# Editing a minibinder against a Sphingomonas 4'-phosphopantetheinyl transferase domain

The target was a 4'-phosphopantetheinyl transferase domain-containing protein from Sphingomonas.

Target sequence: MTPHWHDGPLAALDWDGAAPVVWRAAARDAAARQDLARALVARLARRRVEEVRLTRTVAGAPRVASPGGWYVGLSHRGTHCLIGAATRPIAVDRELVDDAPPLWDMLTEREGRALRRLDPLVQPRAWLRRWTIKEAHAKLVGEPRRIAPESIETEVIDPVHATARCEGMSRCWTRDDGEAIETVALWQAAA

Starting binder sequence: MKIRYNDRYVAYVYREDGKVILSIYYIDDDGREVFLSSRILKHPYDEDSAKSQVKLLVRFNYERD

Predicted starting complex, target first:
Amino acid sequence: MTPHWHDGPLAALDWDGAAPVVWRAAARDAAARQDLARALVARLARRRVEEVRLTRTVAGAPRVASPGGWYVGLSHRGTHCLIGAATRPIAVDRELVDDAPPLWDMLTEREGRALRRLDPLVQPRAWLRRWTIKEAHAKLVGEPRRIAPESIETEVIDPVHATARCEGMSRCWTRDDGEAIETVALWQAAA
Amino acid sequence: MKIRYNDRYVAYVYREDGKVILSIYYIDDDGREVFLSSRILKHPYDEDSAKSQVKLLVRFNYERD
């Protein structure tokens, strides 16, 4: 199911009642980000905010302890964060564009070949896009100490759509607004 | 080469048996270096790209923000 991107205040969210929601919001610190994540889950689950309890896994990832059946993902850079919420596992990643050259050792052989075919001027941005996909997918897997970035095979389909594979396959949606690249990842349903 | 990412992580890039190795360590409360991981670097690198690799690897595997 295609995620619903939301960039305004939560009250303005026009949600269909089913799609995963990915909310880009301003937050100044970790406490503010947690409050926003609780508010999003509360809105989608039709609960009061005080009924939503978030915890962290051993690896530090956010988890919805209450209500059951809800999942959350968080990523932040600067004053903005990306918050995903759904009734299925969801992961998000946000990275600021900085034109750094590709780190070739963090790519599979296939990814490296694909990236090298591109005009050198676009390689830094194409690299960063694949990096955000790898980060989001690794969060879905949930065991970060065990996974090397180059063990995650990404495939870019078009400017928005991609897939990633490592211990399962995810569908990924990327967004690039010039300042940051953002990725949402969801496990692909078995064919 | 020695790369100090922050107060908690240090990395080394060195040659061993004809291979270039990047190793990452955690610095515990006693100041001891505890081995976390190593990897072979197969592509050319310089100090800046090695620092970037350490930064991204620490974020990817050990610190998620």

All structures and binding effects described here were predicted by computation, not measured.

## Step 1: K42F and F60Q

The binder's loop residue K42 made a backbone hydrogen bond to target D105, while its helical F60 nestled among target W131, K134, E135, A138, I147, P149 and I152. For K42F with F60Q, the predicted binding verdict was strongly unfavorable, and the starting design remained the parent sequence. The variant could not be placed reliably. Glutamine probably suited the largely hydrophobic pocket poorly, although the two edits were not separated.

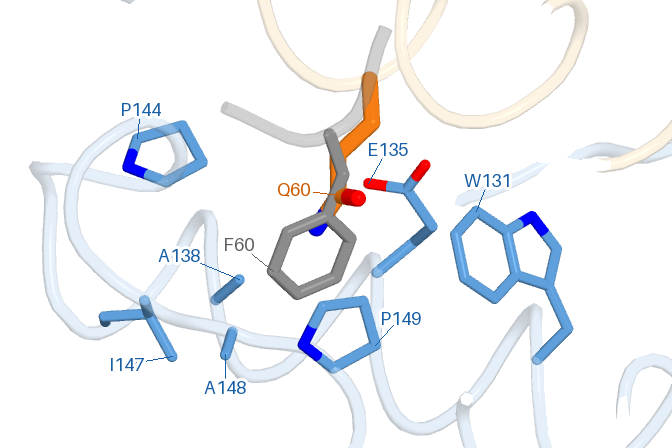
F60Q, with the old side chain gray, the new one orange and target residues, including W131, I147 and P149, blue. Each close-up shows one of several predicted models, with close polar atoms joined by dashes; the text follows the consensus of the predictions, so the two can differ.

## Step 2: S49D and L56D

On the binder's helix, S49 grazed target L103, and L56 rested against target L103, M106 and W131. Prediction placed S49D with L56D far below the parent sequence. No dependable binding geometry emerged. Burying a charge at position 56 was plausibly costly, though S49D may have contributed.

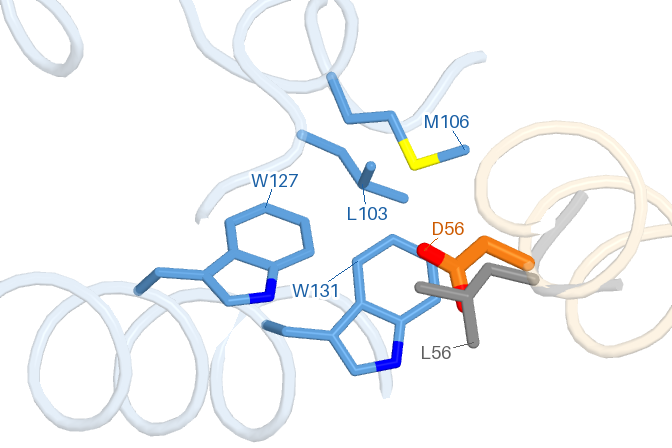
L56D overlaid on the earlier design's pose, near target L103, M106 and W131.

## Step 3: R39P

R39, on the binder's fourth strand, hydrogen-bonded to the backbone of target D105 and formed a salt bridge with target E150. The R39P variant was predicted to bind far less strongly than the parent sequence. Its placement was uncertain. Proline could supply neither interaction and may also have distorted the strand.

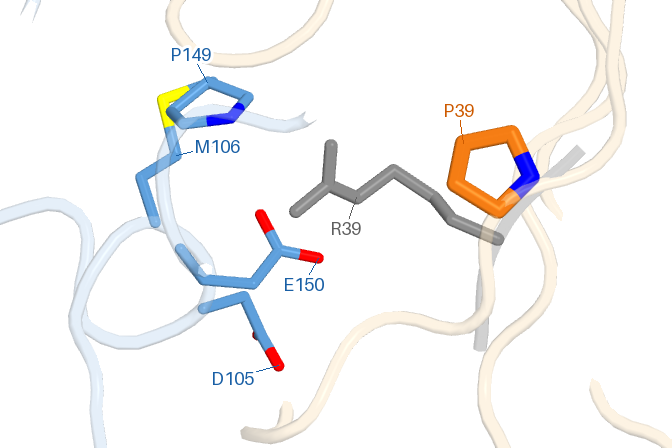
R39P overlaid on the earlier design's pose, near target D105 and E150.

## Step 4: L57W and F60Y

The binder's helical L57 touched target M106 and P149, beside the pocket holding binder F60. Set against the parent sequence, the variant with L57W and F60Y was far inferior in modelled binding. W57 kept the same partners, while Y60 hydrogen-bonded to the backbone of target I147 but lost target K134 and I152. Binder N61 also lost its hydrogen bonds to the backbone of target P144 and I147. The larger side chains may together have crowded this region.

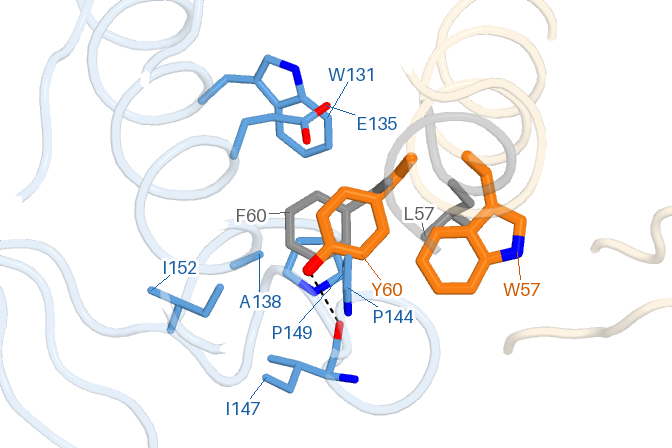
F60Y and L57W, with target W131, I147 and P149.

## Step 5: R39K and S49P

Binder R39 linked target D105 and E150, whereas binder S49 only brushed target L103. Following R39K and S49P, predicted binding was reduced. Lysine preserved both polar interactions and proline stayed peripheral, so the contacts did not explain the loss. Proline may have strained the helix.

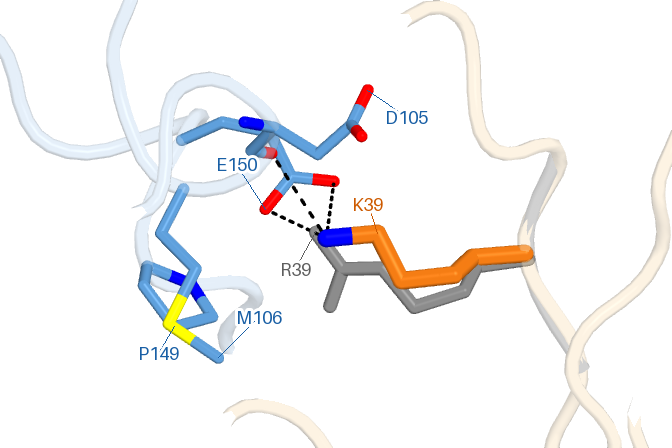
R39K beside target D105 and E150.

## Step 6: Q53R

Q53R changed a binder helix residue lying against target L103 and M106. Computed binding was diminished by the edit. Arginine kept that packing and added a salt bridge to target D105, but binder R39, L41 and K42 lost contacts with that aspartate. The new pairing apparently displaced more useful ones.

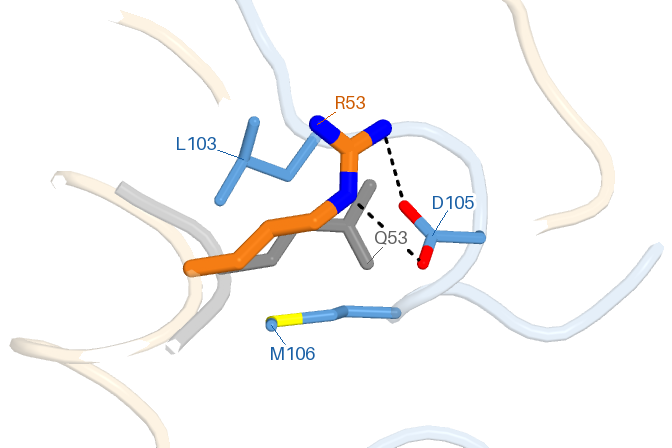
Q53R with target L103, D105 and M106.

## Step 7: L56W

Binder L56 covered the hydrophobic patch of target L103, M106 and W131. For L56W, the predicted verdict was neutral, and leucine was retained. Tryptophan additionally reached target E95, W127 and L128. The site seemed to have room for a large ring, but the broader contact brought no evident benefit.

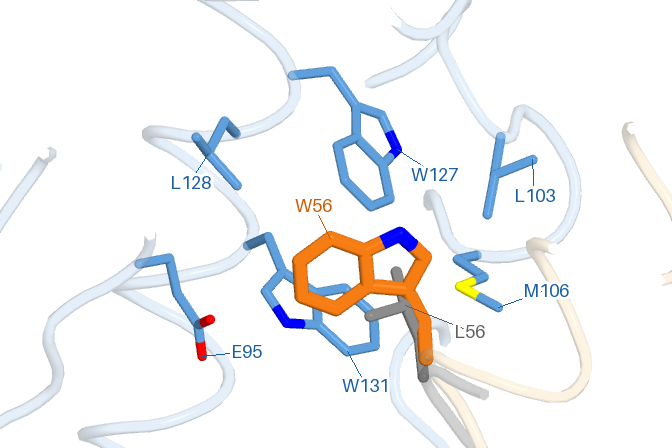
L56W among target E95, L103, M106, W127, L128 and W131.

## Step 8: R39W and N61D

Binder R39 engaged target D105 and E150, and the binder's helical N61 hydrogen-bonded to the backbone of target P144 and I147. Modelling put R39W with N61D far below the parent sequence. The binder shifted, leaving W39 scarcely in contact, while D61 formed a salt bridge with target R145. That bridge probably could not replace the polar anchors lost at both positions.

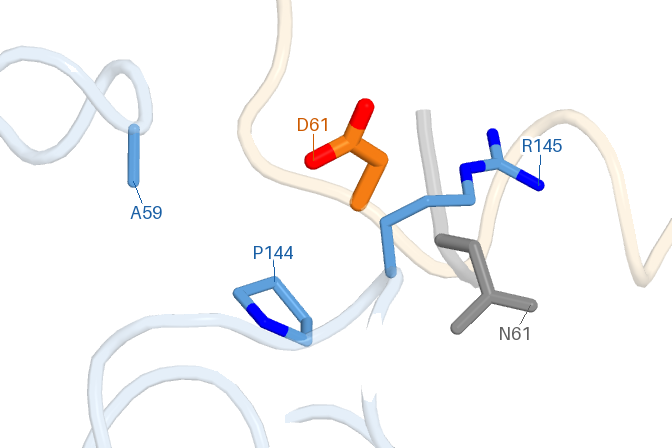
N61D near target A59, P144 and R145, with the old binder overlaid on the new pose.

## Step 9: L56H and R64F

Binder L56 lay on target L103, M106 and W131, while R64, in the binder's terminal loop, touched target P144. The variant carrying L56H and R64F was predicted to bind more strongly and became the parent sequence.

H56 kept leucine's partners. F64 spread across target G60, A61, P62, K139, G142 and P144, and its backbone hydrogen-bonded to K139. Neighboring binder D65 gained a main-chain hydrogen bond with target H76. A flat ring plausibly suited these glycine- and proline-containing loops, although neither edit was tested alone.

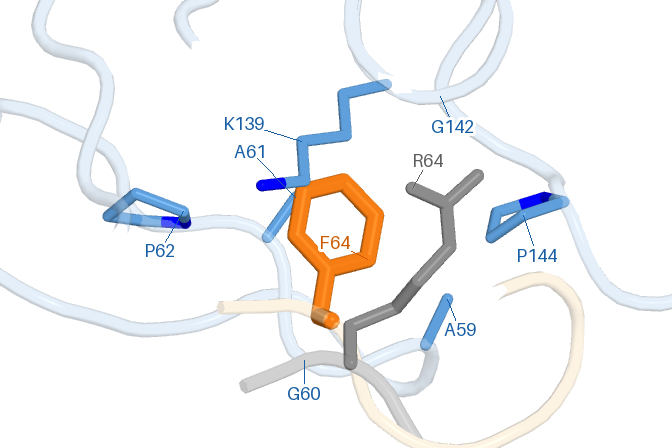
R64F among target G60, A61, P62, K139 and P144.

## Step 10: N61H

Binder N61 had originally hydrogen-bonded to the backbone of target P144 and I147. Compared with the parent sequence, N61H was superior in predicted binding and was carried forward. Histidine bonded to I147 and also leaned against target R145. Its advantage likely came from combining a hydrogen-bond donor with a ring able to pack.

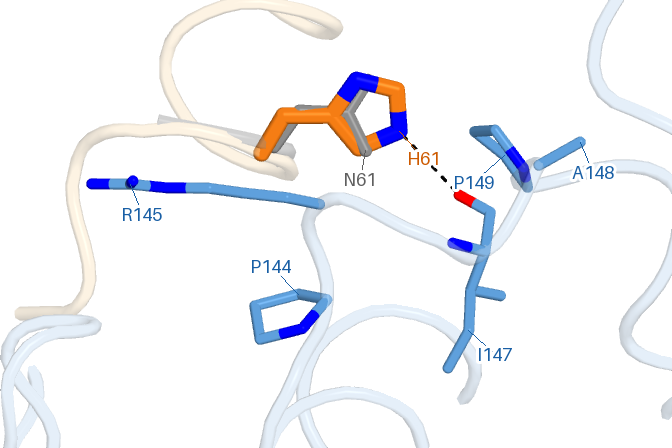
N61H beside target P144, R145 and I147.

## Step 11: L57A and R59Y

On the binder's helix, L57 contacted target M106 and P149, and R59 paired with target E95 while lying against the like-charged target R77. After L57A and R59Y, computed binding was greatly reduced. A57 hardly reached M106, and Y59 touched R77 without the salt bridge. Lost hydrophobic packing and an unsuitable ring could both have contributed.

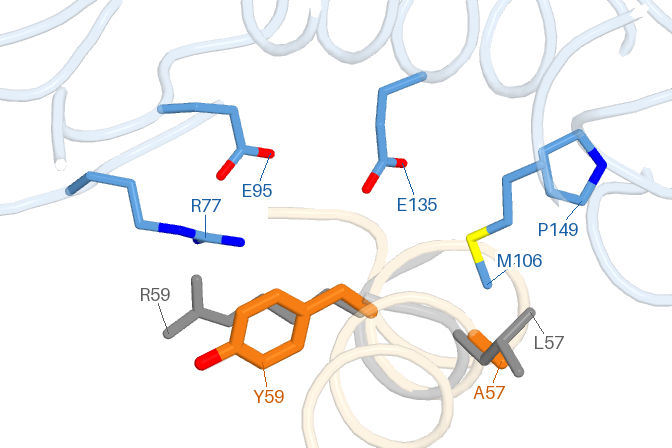
R59Y and L57A, with target R77, E95, M106 and P149.

## Step 12: H56Q and F60Y

H56Q and F60Y altered the binder residues on the target's L103, M106 and W131 patch and in the adjoining pocket. Predicted binding was sharply diminished by the pair. Q56 hydrogen-bonded to W131 but left M106, while Y60 bonded to the backbone of target I147 and binder H61 lost its own bond there. Thinner packing and competition for that backbone were both possible causes.

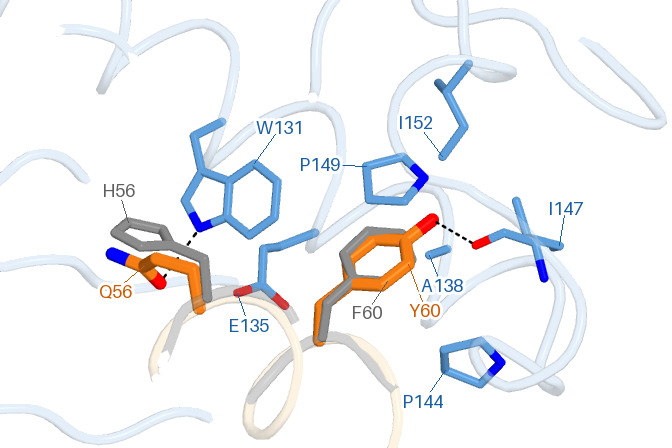
F60Y and H56Q, with target W131, P144 and I147.

## Step 13: R59F

Binder R59 lay against target R77 and formed a salt bridge with target E95. For R59F alone, the computed binding verdict was unfavorable. Phenylalanine kept only the packing on R77. Although the like-charge pairing disappeared, a nonpolar ring probably matched these charged surroundings poorly.

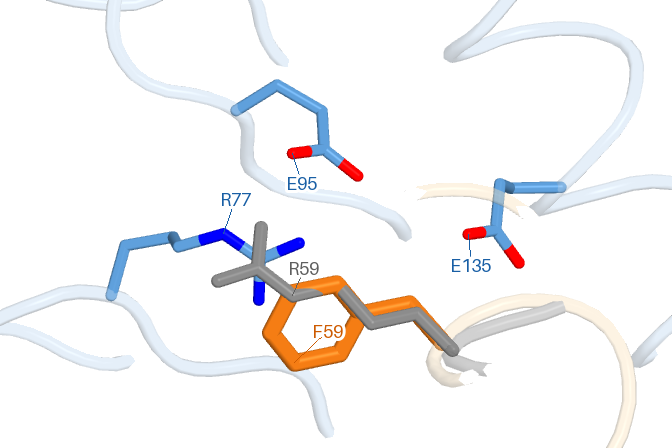
R59F near target R77, E95 and E135.

## Step 14: S52N and R59Q

The binder's helical S52 touched target L103, and its R59 met target R77 and E95. Prediction placed S52N with R59Q about level with the parent sequence, which was kept. N52 still touched L103, and Q59 hydrogen-bonded to R77. Unless S52N masked a loss, the salt bridge appeared replaceable by another polar interaction.

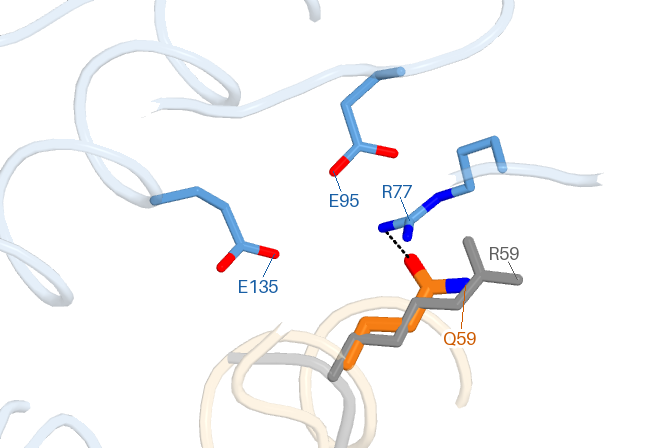
R59Q near target R77, E95 and E135.

## Step 15: H43N and F60Y

The binder's loop residue H43 rested on target W104 and D105, with a backbone hydrogen bond to the latter, while binder F60 filled its pocket. The variant with H43N and F60Y was expected to bind less strongly than the parent sequence. N43 kept those contacts and added a hydrogen bond to D105. Y60 again lost target K134 and took over H61's bond to target I147. This recurrence cast suspicion on tyrosine without isolating it.

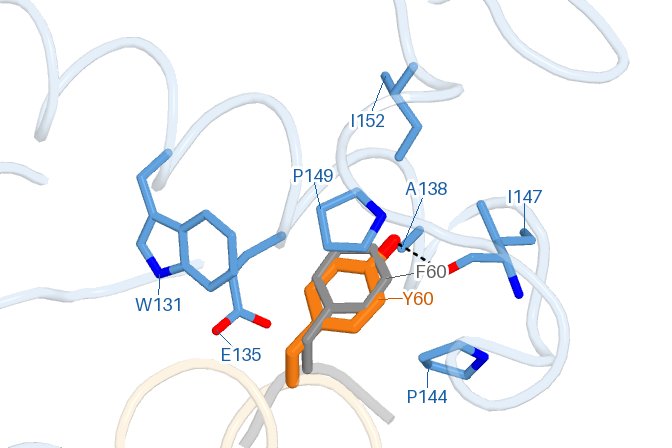
F60Y among target W131, P144, I147 and P149.

## Step 16: H43F

Binder H43 sat against target W104 and D105. Set beside the parent sequence, H43F was essentially indistinguishable in modelled binding and was not adopted. Phenylalanine reproduced the packing and the backbone hydrogen bond, suggesting that histidine's ring nitrogens mattered little here.

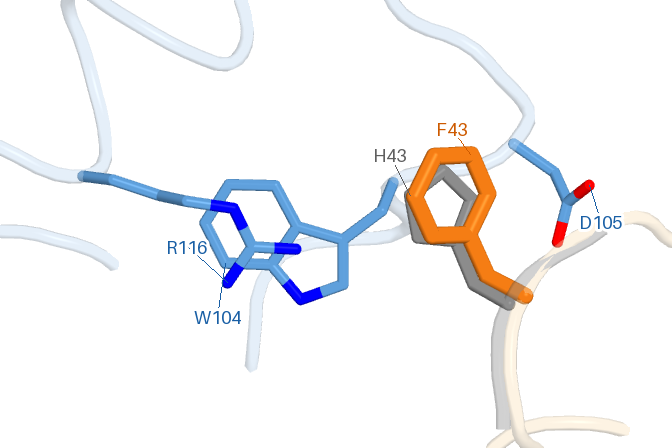
H43F with target W104, D105 and R116.

## Step 17: Y62D

Y62, near the end of the binder's helix, lay against target R145. Following Y62D, predicted binding fell steeply. Aspartate formed a salt bridge with R145, but binder H61, F64 and D65 lost polar links to target I147, K139 and R56, respectively. Binder E63 also approached the like-charged target D93 and E135. The tyrosine ring had probably helped position this whole segment.

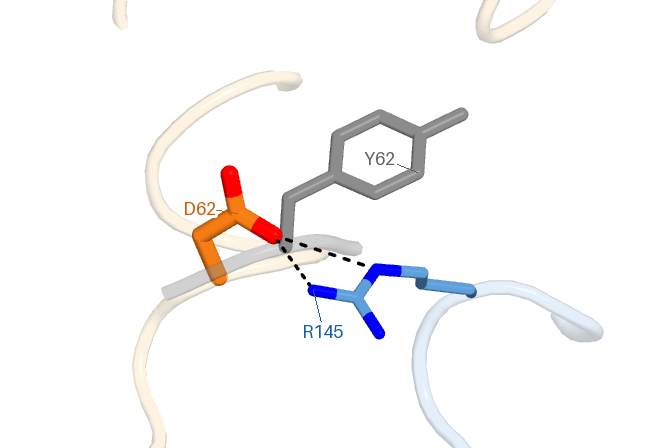
Y62D beside target R145.

## What the predictions favored

The best design carried L56H, R64F and N61H. It was predicted to bind better than the starting design, and its interface was modelled with confidence.

Final binder sequence: MKIRYNDRYVAYVYREDGKVILSIYYIDDDGREVFLSSRILKHPYDEDSAKSQVKHLVRFHYEFD

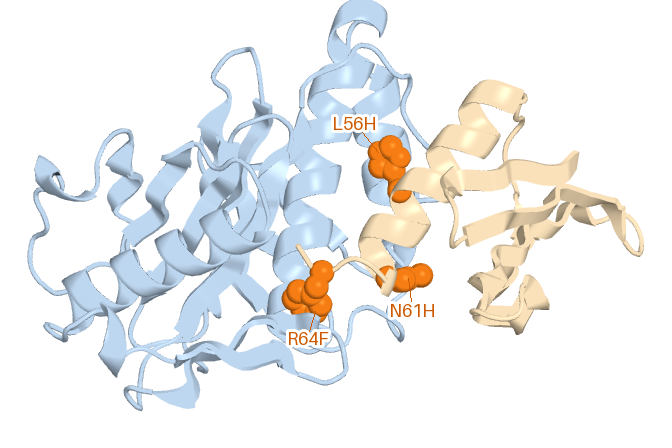
The final complex, with the target pale blue, the binder pale orange and the side chains changed by L56H, N61H and R64F as orange spheres.

The predictions favored a binder helix covering the target's hydrophobic surface, with phenylalanine at 60 in the pocket around target W131 and I147, and leucine at 57 against target M106 and P149. Position 56 accommodated leucine, tryptophan or histidine. Variants with glutamine or tyrosine at 60, alanine or tryptophan at 57, or aspartate or glutamine at 56 fared worse, though each carried a second edit.

Toward the binder's C-terminus, the predictions favored rings: histidine at 61 and tyrosine at 62 against target R145, and probably phenylalanine at 64 between the target's loops. Polar side chains were preferred at 39, where arginine joined target D105 and E150, and at 59, where arginine or apparently glutamine served. Position 43 accepted histidine or phenylalanine.

The predictions argued against proline at 39, arginine at 53, an aromatic ring at 59 and aspartate at 62. New salt bridges from binder positions 53, 61 and 62 all accompanied weaker predicted binding, suggesting that an added charge pair was not worth disturbing the existing contacts.